Researcher: The binder covers a patch of helices and adjoining loops on a bacterial DnaA N-terminal domain-containing protein.

Target sequence: MSSESSKGNNPVLWEKLLNELEDKLQLGLLDRLRRVAAYHFEGDILILEPGTDQDREYFKGKAINQTLRLFAEKVAKVEKVRID

Starting minibinder, 78 residues: SAFIRSLSPAVKRAVIILLKRELARLGRALQKYKALYRRARRAGDRGGTAAYKAEVIGIQDKMPAAQNLLIDYEEALQ

A model of the two together, with the target as the first chain:
């Protein structure tokens, strides 16, 4: 059993991001964000440690990274999403 | 990519048109199934909810490849 709050430094903001993705039915992206190994909000950057190498490549794709950045900007005033 | 950059502008524009057409088709299907999903969920239709969710995810899994190619071709045309 895992907790979303144990994966990173701001569980309230993380859940706000996940809820916005769910509201807009970004379901594939949502599923992959739920299984990240870790996330960190550091200044204006959201840093993600993907759960799998396949998820890493998914997040690094130009279109998906741009979509994720736009959602993160809306929710958290993040300017960049970095994939570790 | 070097391959894409080596293509003539006319070929690049033709590929962009085809990619935009495919993405428009997928986008229309996506909006249709999102609406069906929301309706089924409100109605408590568990079979419909599951079926329409699978359609939404299937389309969302197909779109990034075409979107990435479109970005690459548009960048190479500049």
């Amino acid at each position: 059993m895992s907790s979303e709050s144990s994966k990173g430094n701001n569980p309230v903001l993380w859940e706000k991001l996940l809820n916005e993705l769910e509201d807009k039915l970004q379901l594939g992206l949502l599923d992959r964000l739920r299984r990240v190994a870790a996330y960190h909000f550091e200044g204006d950057i959201l840093i993600l440690e993907p759960g799998t190498d396949q998820d890493r490549e998914y997040f690094k794709g130009k279109a998906i990274n741009q979509t994720l950045r736009l959602f993160a900007e809306k929710v958290a005033k993040v300017e960049k999403v970095r994939i570790d | 990519s070097a391959f894409i950059r080596s293509l003539s502008p006319a070929v690049k524009r033709a590929v962009i048109i085809l990619l935009k057409r495919e993405l428009a088709r997928l986008g229309r299907a996506l909006q249709k199934y999102k609406a069906l999903y929301r309706r089924a969920r409100r109605a408590g239709d568990r079979g419909g909810t599951a079926a329409y969710k699978a359609e939404v995810i299937g389309i969302q899994d197909k779109m990034p490849a075409a979107q990435n190619l479109l970005i690459d071709y548009e960048e190479a045309l500049q």

Modeller: Its second and third helices meet the target around Leu25 and Leu27, and around Lys62 to Ile64. Every structure and outcome here is a prediction, with no measured affinity behind it.

Researcher: Take lysine 34 to arginine with valine 56 to alanine. Lys34 hydrogen-bonds to the target's Lys24 backbone and touches its Leu25; Val56 touches its Leu27. Tighter, looser, or the same binding?

Modeller: Predicted looser. Arg34 bonds to the Leu25 backbone instead, Ala56 loses Leu27, and binder Gln60 trades its backbone bonds for one to target Gln26. Lost packing and rearranged bonds may both contribute.

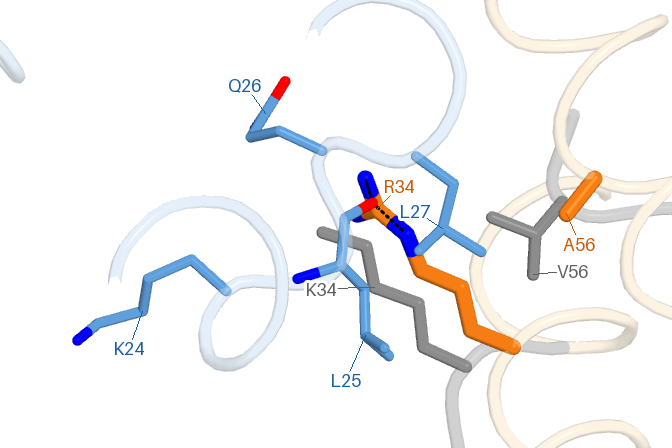
Lysine 34 to arginine and valine 56 to alanine, old side chains gray and new orange, with target Lys24 to Leu27 in blue. Each close-up shows one of several predicted models, with close polar atoms joined by dashes; some don't hold up in repeat predictions, and the text doesn't count them.

Researcher: Assume arginine 38 to lysine and glutamine 60 to leucine. Arg38 bonds to the target's Asp23 backbone and touches Leu25; Gln60 bonds to its Leu25 and Leu27 backbone. Is binding predicted to drop?

Modeller: Yes, sharply. The mutant has no reliable placement. Leucine's side chain cannot hydrogen-bond and lysine is shorter than arginine, so either could be responsible.

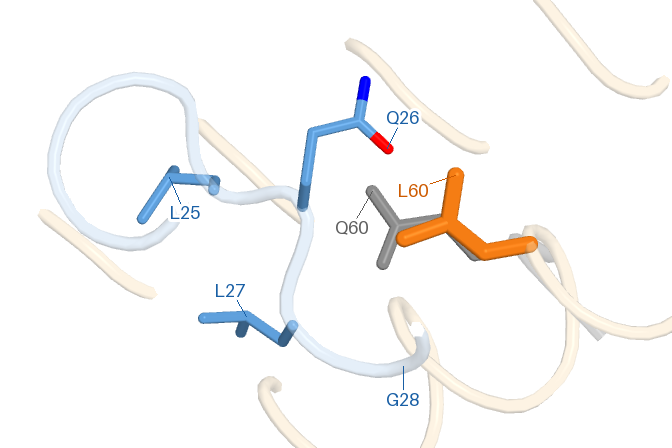
Glutamine 60 to leucine, beside target Leu25 to Gly28.

Researcher: Binder Tyr37 and Arg38 both lie against target Leu25. How would tyrosine 37 to arginine with arginine 38 to serine fare?

Modeller: Likely far worse than the start. The binding geometry is uncertain, but removing the ring and shortening residue 38 plausibly uncovers that leucine.

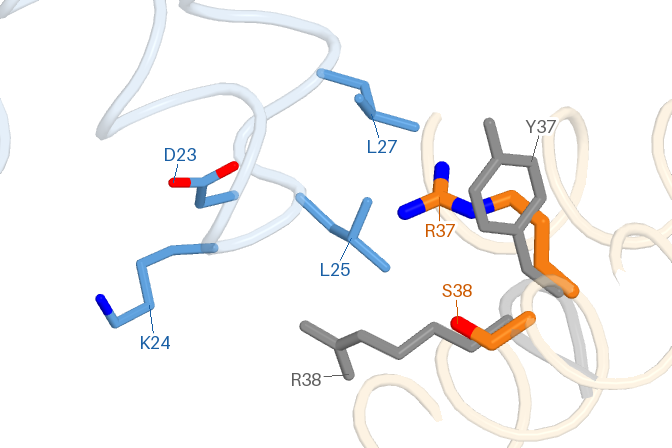
Tyrosine 37 to arginine and arginine 38 to serine, overlaid on the earlier pose near target Asp23, Lys24, Leu25 and Leu27.

Researcher: Binder Pro64 touches target Ile64, and binder Asn68 bonds to the target's Lys62 and Ala63 backbone. Does proline 64 to isoleucine with asparagine 68 to tyrosine compromise binding?

Modeller: Yes, severely, in the prediction. No dependable pose emerges. A bulky tyrosine may be unable to reproduce the small amide's backbone bonds.

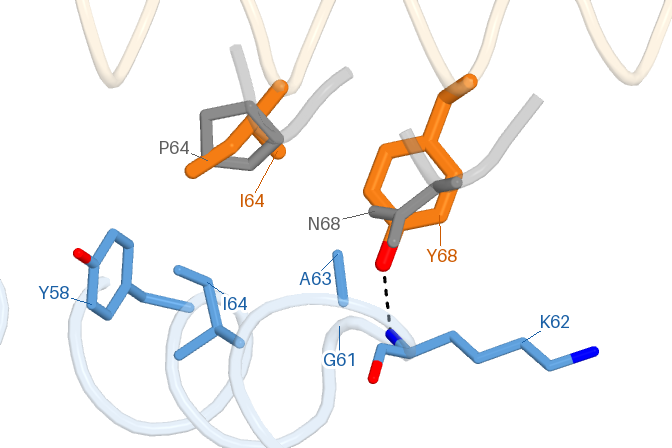
Proline 64 to isoleucine and asparagine 68 to tyrosine, near target Tyr58 and Gly61 to Ile64.

Researcher: Binder Gln60 holds the target backbone, and Ile71 rests on target Lys62. Does glutamine 60 to arginine with isoleucine 71 to tyrosine cost anything?

Modeller: Yes, much of the predicted binding. The contacts are unresolved; either larger side chain might crowd the interface.

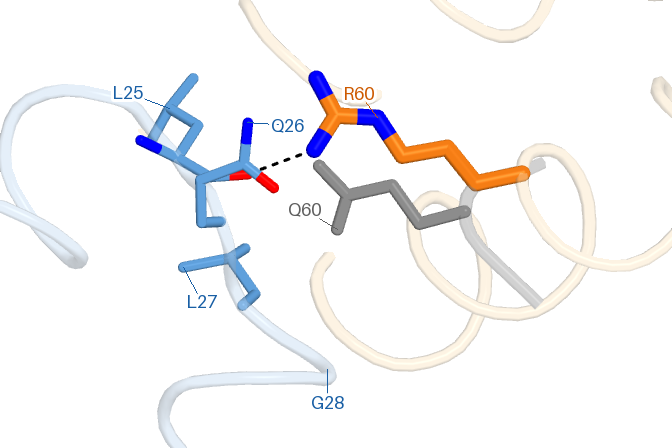
Glutamine 60 to arginine, beside target Leu25 to Gly28.

Researcher: Binder Asp72 and Glu75 form salt bridges with target Lys62. Is the mutant with aspartate 72 to tyrosine and glutamate 75 to tyrosine the better binder?

Modeller: No, predicted far worse. Neither tyrosine keeps a stable contact, suggesting that Lys62 needs a negatively charged partner.

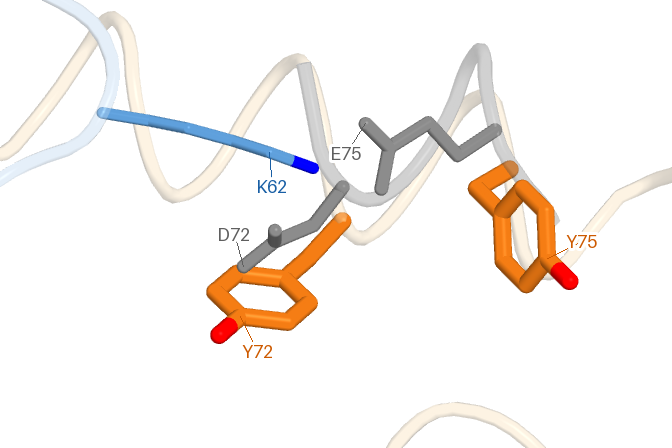
Aspartate 72 and glutamate 75 to tyrosine, near target Lys62.

Researcher: Binder Gln67 touches target Ala63, while Asp72 pairs with target Lys62. Your verdict on glutamine 67 to methionine with aspartate 72 to serine?

Modeller: Predicted much looser. With no trustworthy pose, the lost charge is only one possible cause.

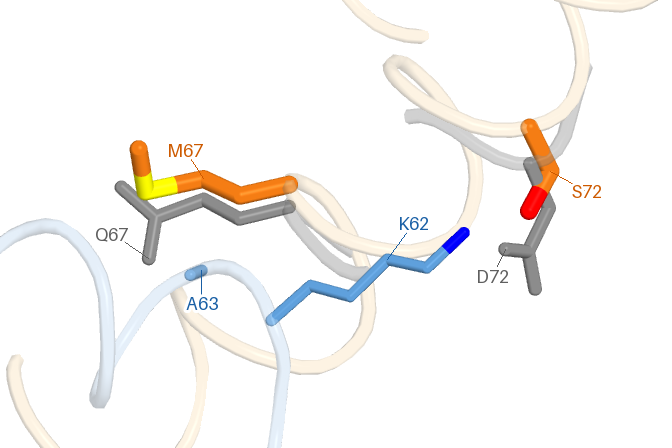
Glutamine 67 to methionine and aspartate 72 to serine, near target Lys62 and Ala63.

Researcher: Assume glutamine 60 to isoleucine and aspartate 61 to tyrosine, replacing the backbone-binding amide and a salt bridge to target Arg32. Is binding predicted to drop?

Modeller: Yes, steeply. The binder cannot be placed with confidence, perhaps because neighbouring polar anchors disappear together. The start remains the running best.

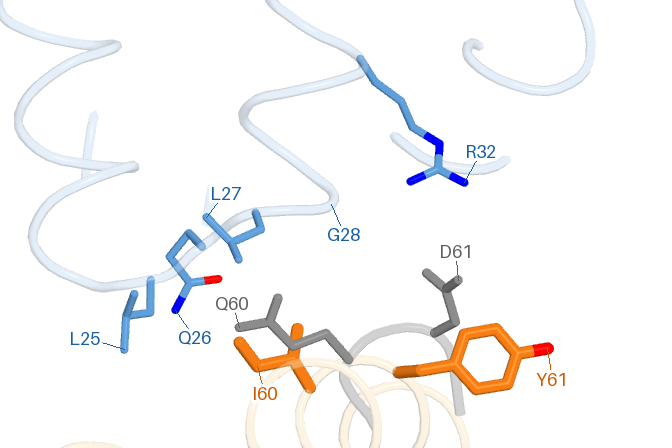
Glutamine 60 to isoleucine and aspartate 61 to tyrosine, near target Leu25 to Gly28 and Arg32.

Researcher: Binder Lys53 only grazes target Leu27, and Pro64 meets target Ile64. How would lysine 53 to histidine with proline 64 to valine fare?

Modeller: Likely better, and this becomes the running best. His53 settles against Leu27, and Val64 keeps the Ile64 contact. The ring may cover leucine better, and valine may suit the helix better than proline, but their effects cannot be separated.

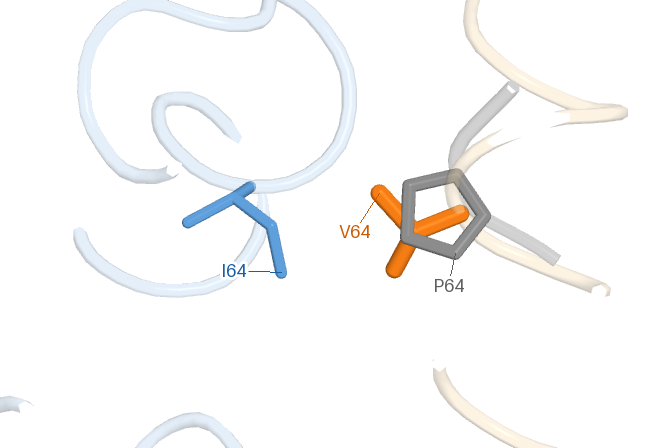
Proline 64 to valine, beside target Ile64.

Researcher: Binder Ala29 has no lasting target contact; Lys34 meets the target's Lys24 backbone and Leu25. Does alanine 29 to proline with lysine 34 to glutamine compromise binding?

Modeller: No, it's a predicted improvement, and both carry forward. Gln34 keeps Leu25 without the backbone bond. Binder Tyr37 now reaches target Leu27, His53 bonds to target Asp31, and Ile57 meets target Gly28, while Gln67 leaves target Ala63. The helices may settle differently, through either substitution.

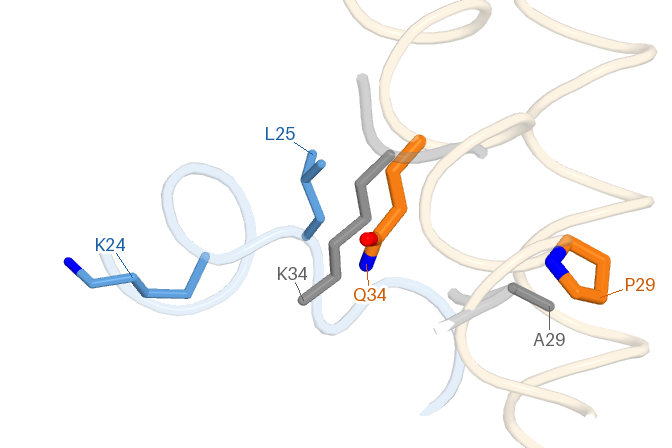
Alanine 29 to proline and lysine 34 to glutamine, with target Lys24 and Leu25.

Researcher: Binder Gln34 touches target Leu25, and Tyr37 spans both leucines. Does glutamine 34 to alanine with tyrosine 37 to lysine cost anything?

Modeller: Yes, predicted binding falls. Ala34 still touches Leu25, but Lys37 only brushes Leu27. Binder Arg38 loses its contacts and Asp61 its salt bridge, though Gln60 gains contact with target Gln26. The aromatic ring probably supports the surrounding interface.

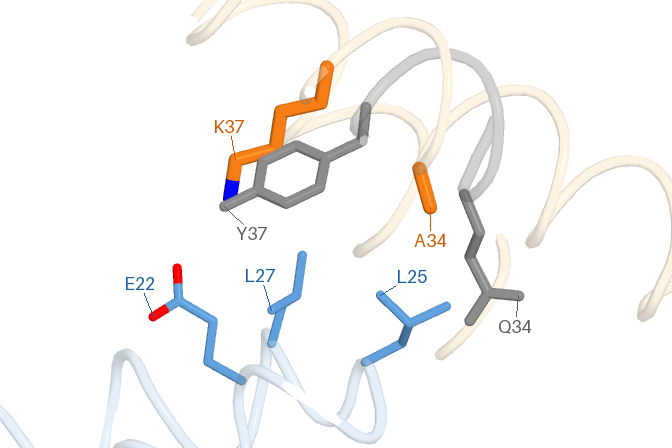
Glutamine 34 to alanine and tyrosine 37 to lysine, near target Glu22, Leu25 and Leu27.

Researcher: In the running best, Arg38 meets target Asp23 and Leu25, and Gln60 bonds to the target backbone at Leu25, Leu27 and Gly28. Does arginine 38 to glycine with glutamine 60 to methionine make a better binder?

Modeller: No, predicted far worse. Gly38 loses touch, and Met60 merely leans on target Gln26. Packing apparently cannot replace those hydrogen bonds, and glycine may also weaken the helix.

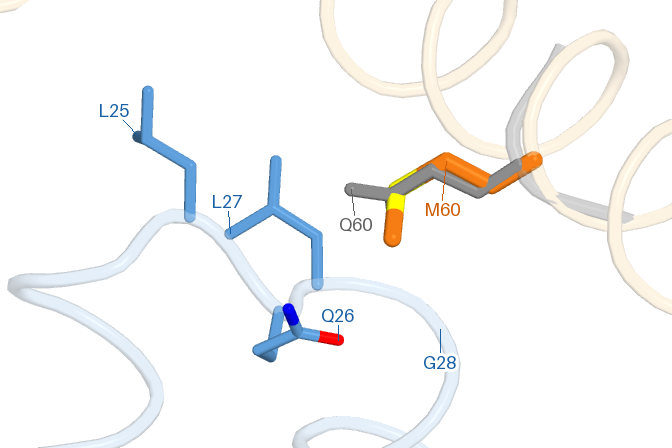
Glutamine 60 to methionine, beside target Leu25 to Gly28.

Researcher: Arginine 38 to alanine removes that same side chain, and valine 64 to isoleucine enlarges the one touching target Ile64. Together, tighter, looser, or the same?

Modeller: Predicted much looser. The new isoleucine adds target Tyr58, but Ala38 makes no stable contact, and binder Gln60 loses its bonds to Leu27 and Gly28. Every mutant replacing Arg38 fares badly, which implicates it, although it never changes alone.

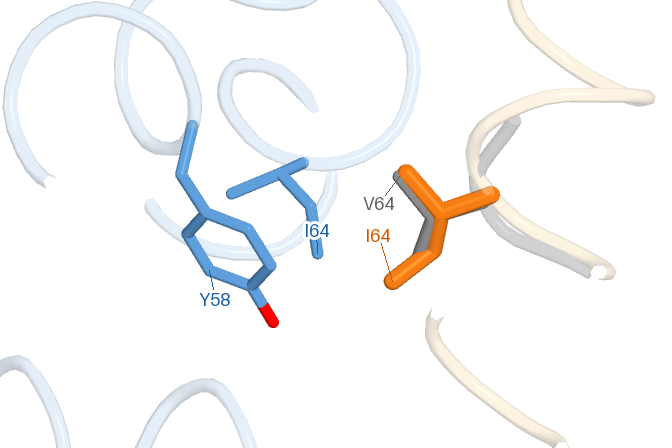
Valine 64 to isoleucine, near target Tyr58 and Ile64.

Researcher: Binder Arg41 packs against target Glu22 in a salt bridge, and Gln60 holds the backbone. Assume arginine 41 to serine and glutamine 60 to glutamate. Is binding predicted to drop?

Modeller: No, it stays about level, so the running best stands. Ser41 loses Glu22, and binder Asn68 leaves target Gly61. Glu60 bonds to the Leu27 and Gly28 backbone and packs against Leu27, probably because it shares glutamine's shape and still accepts hydrogen bonds.

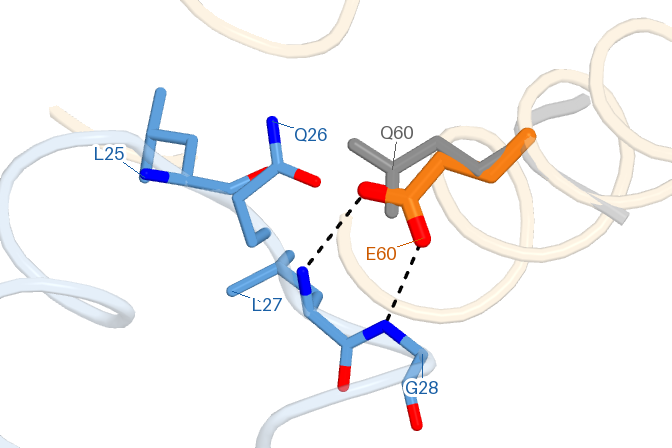
Glutamine 60 to glutamate, beside target Leu25 to Gly28.

Researcher: With binder Arg41 paired to target Glu22 and Ile57 against target Leu27 and Gly28, how would arginine 41 to lysine with isoleucine 57 to valine fare?

Modeller: Likely better, giving a new running best. Lys41 keeps the salt bridge and Val57 the same neighbours, so the contacts don't explain the gain.

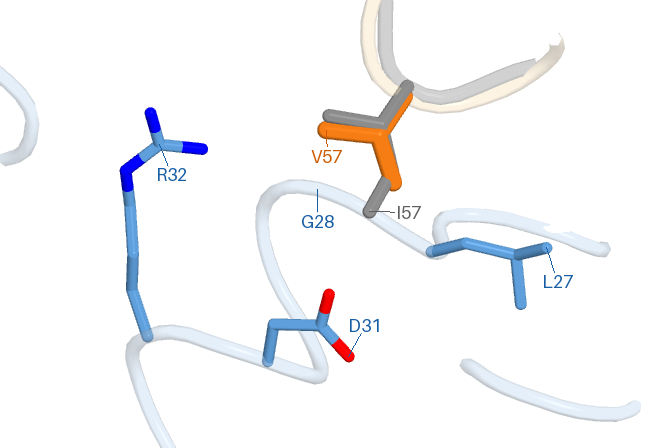
Isoleucine 57 to valine, near target Leu27, Gly28, Asp31 and Arg32.

Researcher: The binder's own Glu22 and Ala43 make no stable target contact. Does glutamate 22 to lysine with alanine 43 to arginine compromise binding?

Modeller: No, it is predicted to roughly match the running best, and isn't kept. Neither new residue engages the target, which probably explains that.

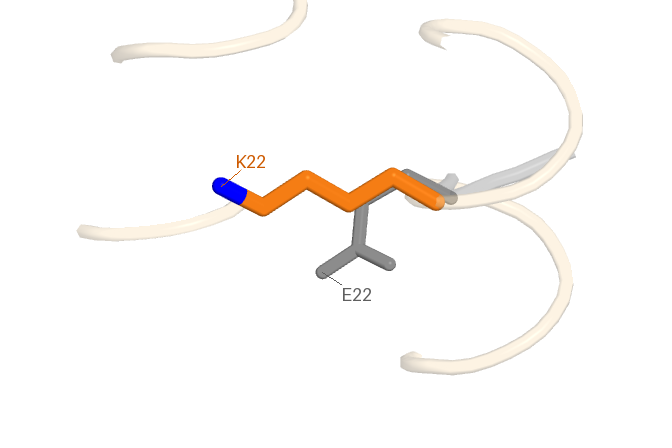
Binder glutamate 22 to lysine, with no target residue close enough to draw.

Researcher: Which design is best overall?

Modeller: The one carrying Pro29, Gln34, Lys41, His53, Val57 and Val64. It is predicted to bind far better than the start, with a confidently modelled interface.

Final sequence: SAFIRSLSPAVKRAVIILLKRELARLGRPLQKYQALYRRAKRAGDRGGTAAYHAEVVGIQDKMVAAQNLLIDYEEALQ

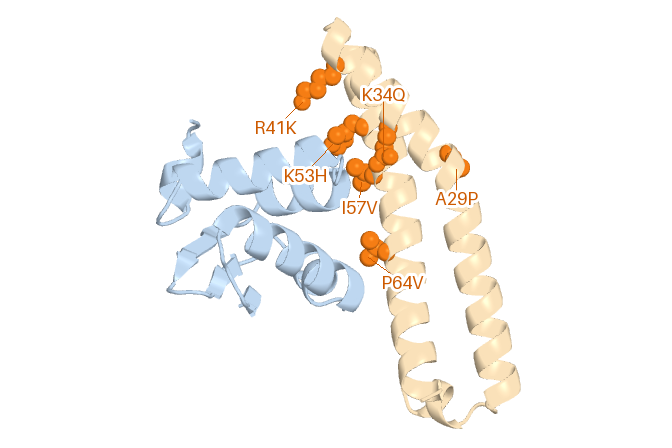
The final complex, target pale blue and binder pale orange, with side chains that differ from the start as orange spheres.

Researcher: What does this target want from a binder?

Modeller: The predictions favor covering its Leu25 and Leu27 with an aromatic Tyr37, compact nonpolar residues at 56 and 57, and Gln34 and His53 alongside. They favor hydrogen bonds to its backbone from binder Arg38, Asn68 and Gln60, where glutamate also appears tolerated. Binder Val64 and Ile71 supply nonpolar packing against target Ile64 and Lys62.

They also favor complementary charges: binder Asp61 for target Arg32, Glu75 for target Lys62 and, seemingly less essential, Lys41 for target Glu22. They argue against replacing Arg38, putting nonpolar residues or arginine at 60, swapping Tyr37 for a positive residue, or stripping the acids near target Lys62. Because the substitutions come in pairs, each single-position preference remains an inference.